Designing a minibinder against DinB

The starting design is an 82-residue helical minibinder that rests against damage-inducible protein DinB from Bacillaceae, mainly through its first two helices and the loop between them. The structures here come from modelling, and every effect on binding is predicted from them rather than measured.

Target sequence: MDQQFTKIYDYHVWANKRVFAKLKEVPEQLLQKEIQSVFPTILDAVGHTYRVDVVWLNVMMGKSFDEIVALMGGVTEKIKTMNLADFENAYQSLANQYEEFFSSLGYKDQPVVTEHPQFGKLESTVSELVQHVSNHGTYHRGNITAMLRQLGYSGASTDYIFYLFEKQKEEAR

Starting binder: MPPPGSPLAEFERLYGPLFGDLVVDLYAIARQRELTKEDLAQTFEDHPLPAIDVDSPLIEEAMRELNAEGREARRRRARARR

Predicted starting complex, target first:
């Protein structure tokens, strides 16, 4: 099923994998080193993005605000003890859950309604929320790149055009 | 991370799930300097969210806790540099 939002999400996964590949080149102590940035450490940035991806999957699945709050307490606690390998496994597991969800919809762009106790109802679609997840991921992958450069390392290149070149090569094989 | 049931934990429960980047920005300010009510109001405006009552008891206590965490982070950073 060829829906634009599944391609956007596939890019998001691809970009995250490139960031993890780069982070594996960095000594683990440096990933937990406090630096003067929007996040205290690189692993904090990785954890924040993971939490947000979890939230929006559950919003897409129709969970209530209270259900999401309850879920996120456990996720936040778990993140405190995760190293890079733990995060990589968690991101892969989460990507599998996203794919299972898309498949359960027959890859249709389904309406989604969520309600916040102070800001009221948001009416959106799976495709809009996937766009949010990918955009948010891109924003923080930029933060991680900046943090890597502060530590003396290069960042991962995650421009969408490189994803397109990569996919073209895979299809020609 | 705030203790369960604290005013900061309640703030994060309310704003964290859907507006987590706002919370991240507030923590980032607090790690650099004392967070003010003006900073909080501006942060909400910059994430174009409805104005917040910066004088409510929940918000005042949450800010106090957030600033305490920020001061501790600044002390840790100072010790590590010396």

The binder's first helix and the following loop lie against target Trp56, Val69, His116, Gln118 and Phe119. Its second helix runs past a cluster of histidines to the target loop spanning Gln36 to Pro40. All swaps are in the binder, and each design is built from the running best and compared with it.

Q: What does L18E/F19Y do to the starting design?

A: Predicted binding is reduced. Binder Leu18 originally touches target Trp56 and His116, while Phe19 touches His116 and Phe119. The variant cannot be placed reliably, so its contacts are unknown. A charge beside tryptophan may be costly, but the added hydroxyl at 19 could also matter.

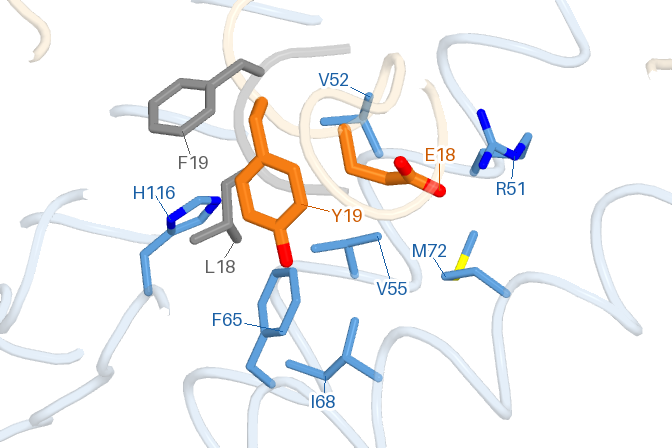
L18E/F19Y laid onto the earlier pose near target Val55, Phe65 and His116, with old side chains gray, new ones orange and target residues blue. Throughout, dashed lines are the polar contacts of just the one model drawn; only those that persist from model to model count as bonds in the text.

Q: How does D21E/A73H fare?

A: It comes out behind in the prediction. Binder Asp21 hydrogen-bonds to target His48, His136 and His140, whereas Ala73 makes no lasting contact. Glutamate keeps the charge but reaches one carbon farther, perhaps too far for those histidines. With an uncertain pose and two swaps, that remains a guess.

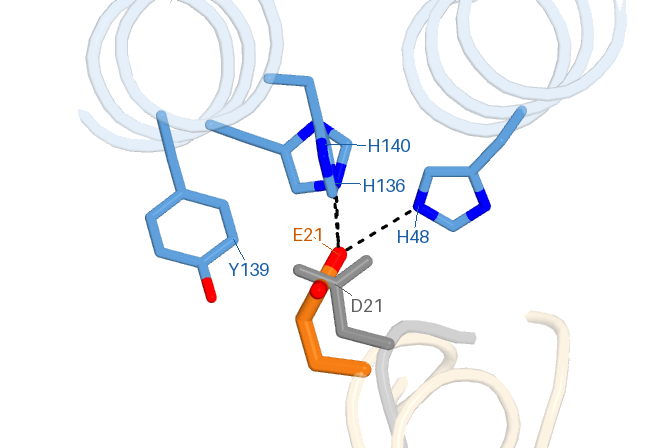
D21E beside target His48, His136, Tyr139 and His140.

Q: What about Y15E/V24A?

A: Predicted affinity decreases sharply, and no dependable pose emerges. Binder Tyr15 had hydrogen-bonded to target Gln118 and leaned on Phe119, while Val24 sat against Phe39 and His48. Both swaps remove nonpolar surface, plausibly weakening two patches at once.

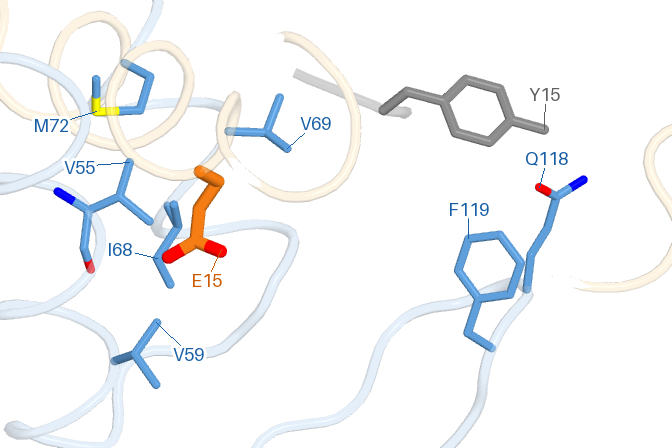
Y15E laid onto the earlier pose, with target Gln118 and Phe119 among the residues drawn.

Q: Where does F19W/V24E land?

A: This is expected to be a weaker binder. Tryptophan asks for more room where binder Phe19 met target His116 and Phe119, and glutamate brings charge to Val24's spot beside target Phe39. Either could hurt, and the model gives no clear placement.

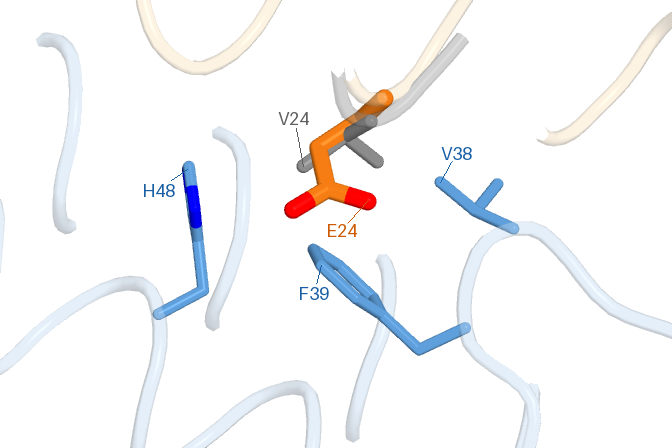
V24E next to target Val38, Phe39 and His48.

Q: And V24D alone?

A: Predicted binding is reduced, this time by a single swap. The new pose is unresolved, but valine's fit against target Phe39 and His48 suggests a need for nonpolar bulk. Alanine, glutamate and aspartate would all supply that poorly.

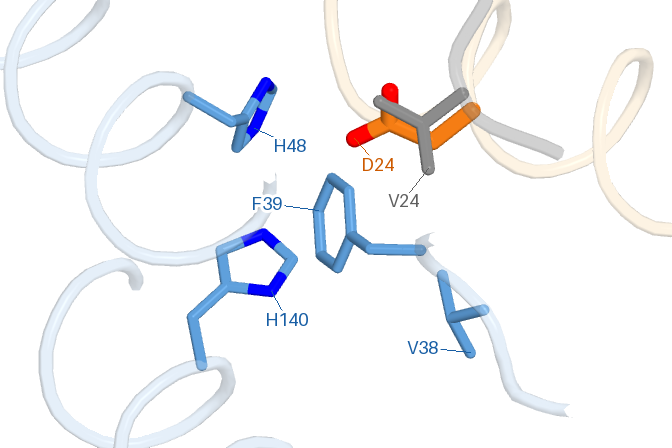
V24D among target Val38, Phe39, His48 and His140.

Q: What happens with Y15G/P50Y?

A: The design falls far behind in the prediction. Binder Tyr15 and Pro50 both touched target Phe119. Glycine removes the ring and its hydrogen bond to Gln118, and may loosen the helix, while tyrosine at 50 could reshape its loop. No trustworthy pose is available to separate these effects.

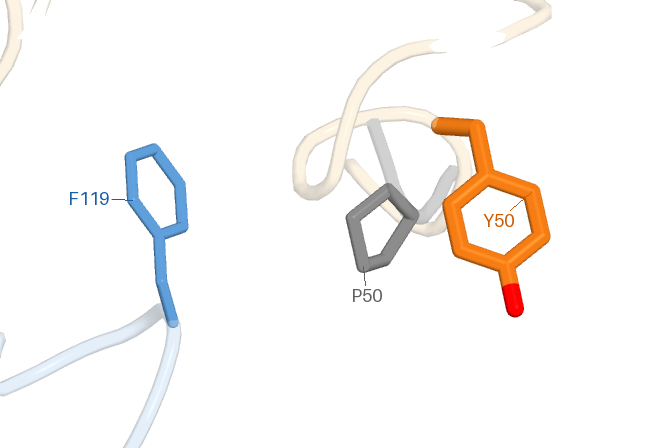
P50Y beside target Phe119.

Q: How does L18F/L58F compare?

A: Predicted affinity increases, and this becomes the running best. Binder Phe18 keeps leucine's contacts with target Trp56 and His116 and adds Val55, Val59 and Phe65. The larger ring appears to fill a hydrophobic pocket more completely. Position 58 stays out of steady contact, so Phe18 is the likelier cause, though neither swap is tested alone. Both carry forward.

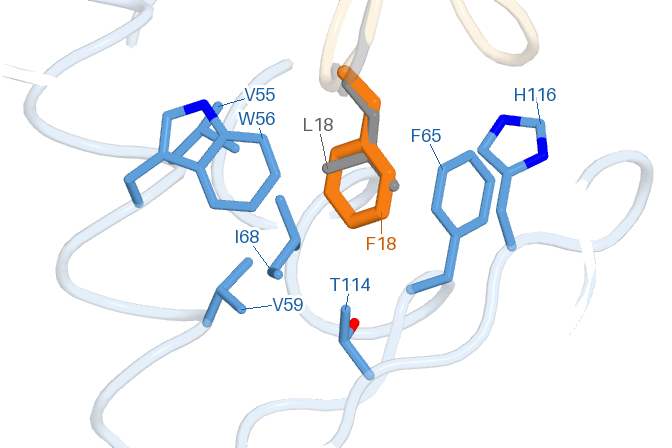
L18F amid target Val55, Trp56, Val59, Phe65 and His116.

Q: What comes of F19I/A28N?

A: It is expected to be a much weaker binder. Ile19 still touches target Phe119 but loses phenylalanine's contact with His116. Asn28 keeps alanine's contact with target Val38 and hydrogen-bonds to its backbone, while binder Arg31 loses its own bond there. Binder Phe18 also picks up target Ile68. The gains apparently fail to offset the losses.

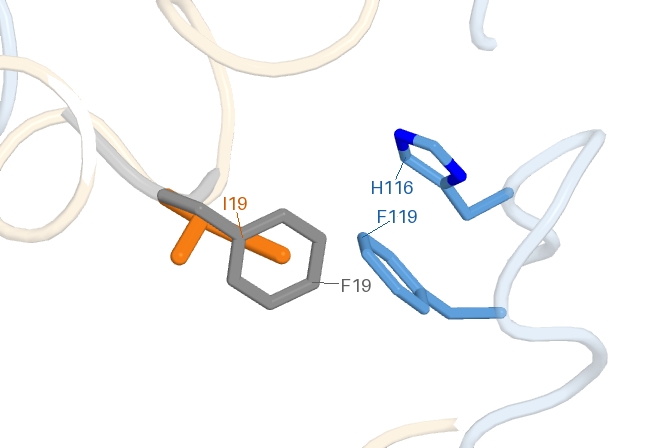
F19I against target His116 and Phe119.

Q: What is the effect of L14E?

A: Predicted binding is greatly reduced. In the running best, the backbone of binder Leu14 hydrogen-bonds to target His116. Glutamate has the same backbone atoms, yet the variant has no convincing pose. A charged side chain may be hard to accommodate so close to the target.

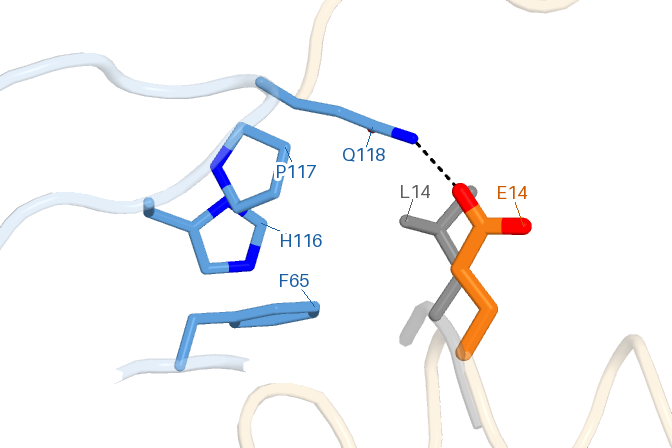
L14E near target Phe65, His116, Pro117 and Gln118.

Q: And P17V?

A: This design comes out ahead in the prediction and takes over as the running best. Binder Pro17 touched target Phe65, whereas Val17 meets Val55 and Val69. Its branched side chain seems to suit the nonpolar surface beside Phe18, and replacing proline may also let the end of the helix adjust.

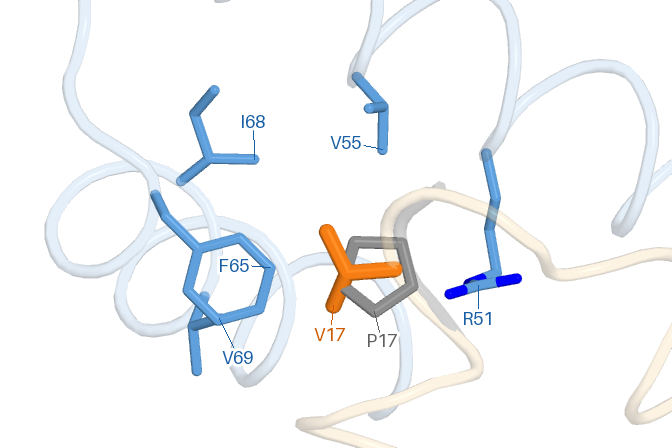
P17V near target Val55, Phe65 and Val69.

Q: How does R13G/L14I do?

A: Predicted affinity decreases. Binder Arg13 rested on target Val69, but glycine only grazes Val69 and Phe65. Ile14 retains the backbone hydrogen bond to target His116 without leucine's packing there. Binder Val17 gains a contact with target Phe65, and Gln32 a hydrogen bond to target Gln36, but these seem not to repay the thinner packing.

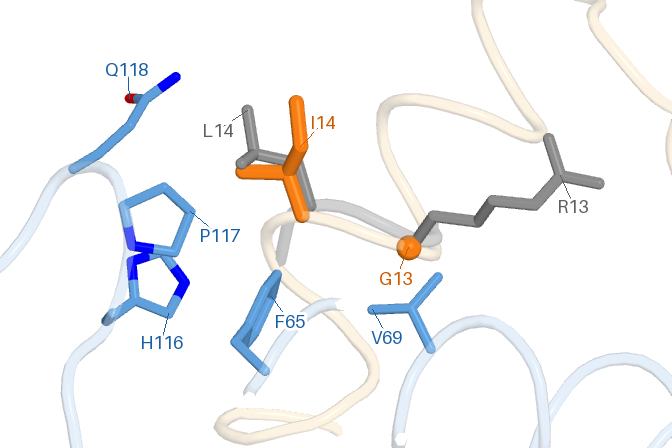
R13G/L14I with target Phe65, Val69, His116 and Gln118.

Q: What does V17T/F18Y change?

A: Predicted binding is essentially unchanged, so the running best stays. Binder Thr17, similar in shape to valine, keeps target Val55 and Val69 and adds Phe65. Tyr18 keeps all of phenylalanine's partners and hydrogen-bonds to target Thr114, while binder Val24 loses a contact with Val38. The new bond may only repay the cost of taking hydroxyls out of water.

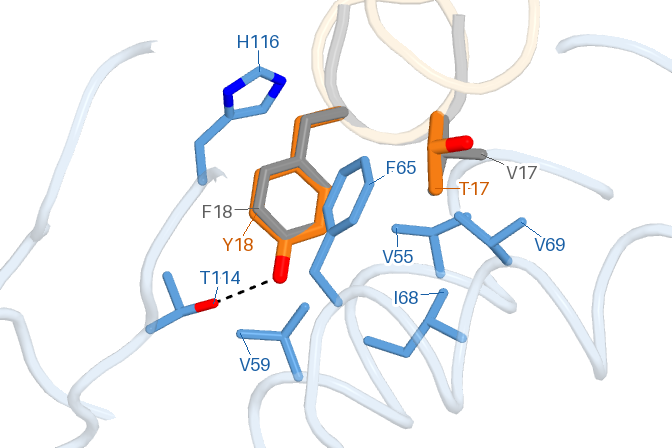
V17T/F18Y near target Val55, Phe65, Val69 and Thr114.

Q: How about D21W/R31Q?

A: Predicted affinity drops steeply, and the binder's placement becomes uncertain. Tryptophan puts a bulky ring where binder Asp21 bonded to three target histidines. Glutamine is shorter than Arg31 and uncharged, so it may miss the backbone of target Ser37 and Val38. Two polar anchors change together, and their shares are unknown.

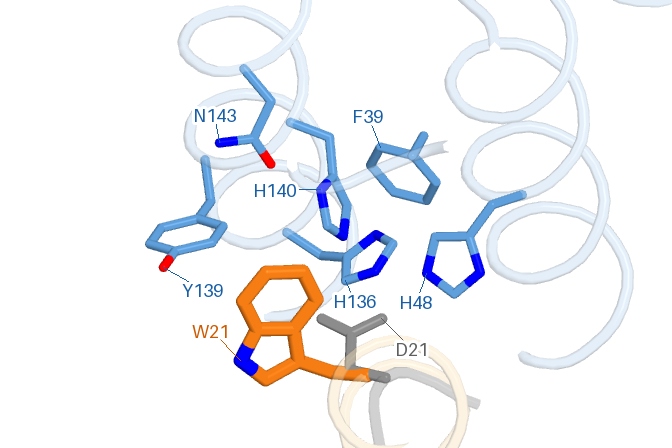
D21W facing target His48, His136 and His140.

Q: What follows from L49F/R77E?

A: It comes out behind in the prediction. Binder Phe49 touches target Phe119 just as leucine did. Arg77 only brushed target Glu34, and Glu77 makes no consistent contact, possibly because like charges repel. Binder Leu14 also stops packing against target His116, and Val24 against Val38. The local contacts do not clearly explain those shifts.

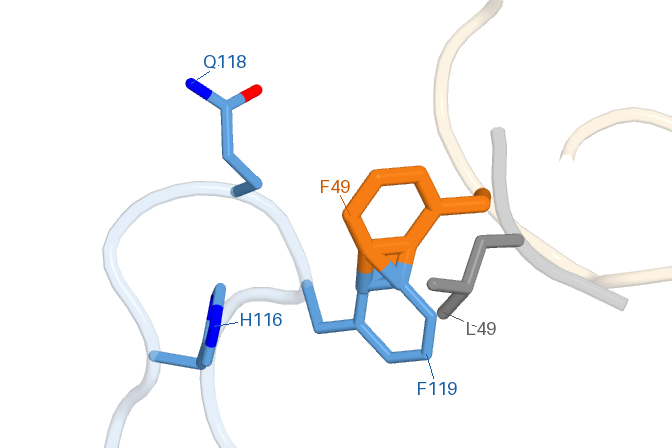
L49F near target His116, Gln118 and Phe119.

Q: And R13E/F18V?

A: This is expected to be a far weaker binder. Glu13 still touches target Val69, but Val18 gives up Val55 and Val59 while keeping Trp56, Phe65 and His116. Binder Val24 and Ala28 both lose target Val38, although Met1 gains target Thr76 and Gln32 bonds to target Gln36. An underfilled pocket is a plausible cause, and the charge reversal at 13 may contribute.

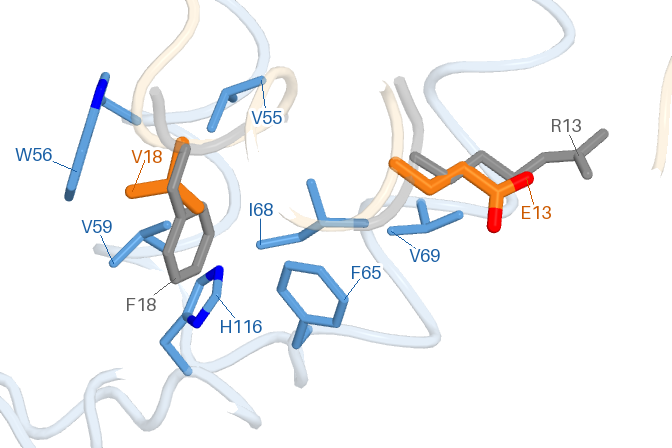
R13E/F18V with target Val55, Trp56, Val59, Phe65 and Val69.

The best design overall carries P17V/L18F/L58F. It comes out far ahead of the start in the prediction, and its interface is modelled with confidence.

Final binder: MPPPGSPLAEFERLYGVFFGDLVVDLYAIARQRELTKEDLAQTFEDHPLPAIDVDSPFIEEAMRELNAEGREARRRRARARR

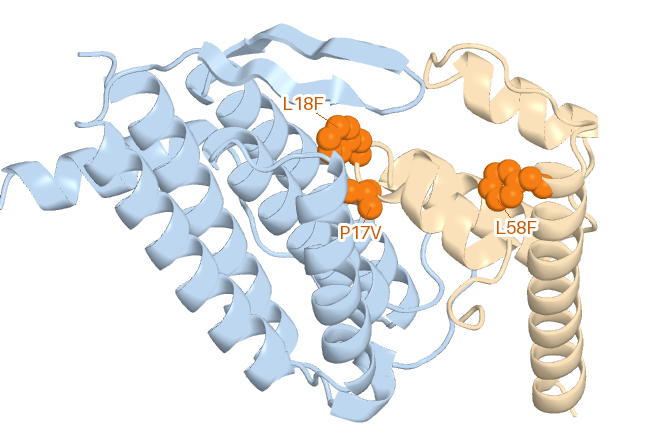
The final complex, with the target pale blue, the binder pale orange and the side chains that differ from the start as orange spheres.

So what does DinB want? The predictions favor an aromatic ring at binder position 18, in the pocket formed by target Val55, Trp56, Val59, Phe65 and His116, and a small branched residue at 17 against Val55 and Val69. Phenylalanine and valine serve, and tyrosine and threonine together do about as well.

They also favor keeping binder Leu14, Tyr15 and Phe19 around target His116, Gln118 and Phe119, and nonpolar Val24 against target Phe39. The modelled polar anchors are binder Asp21 at the three histidines, Arg31 at the backbone of target Ser37 and Val38, and the untested salt bridge from Arg76 to target Glu34.

The clearest thing to avoid is an acidic side chain at 14 or 24. Paired swaps also caution against shrinking or charging 15 and 18, or enlarging Asp21. An extra hydrogen bond alone is no assurance of better predicted binding.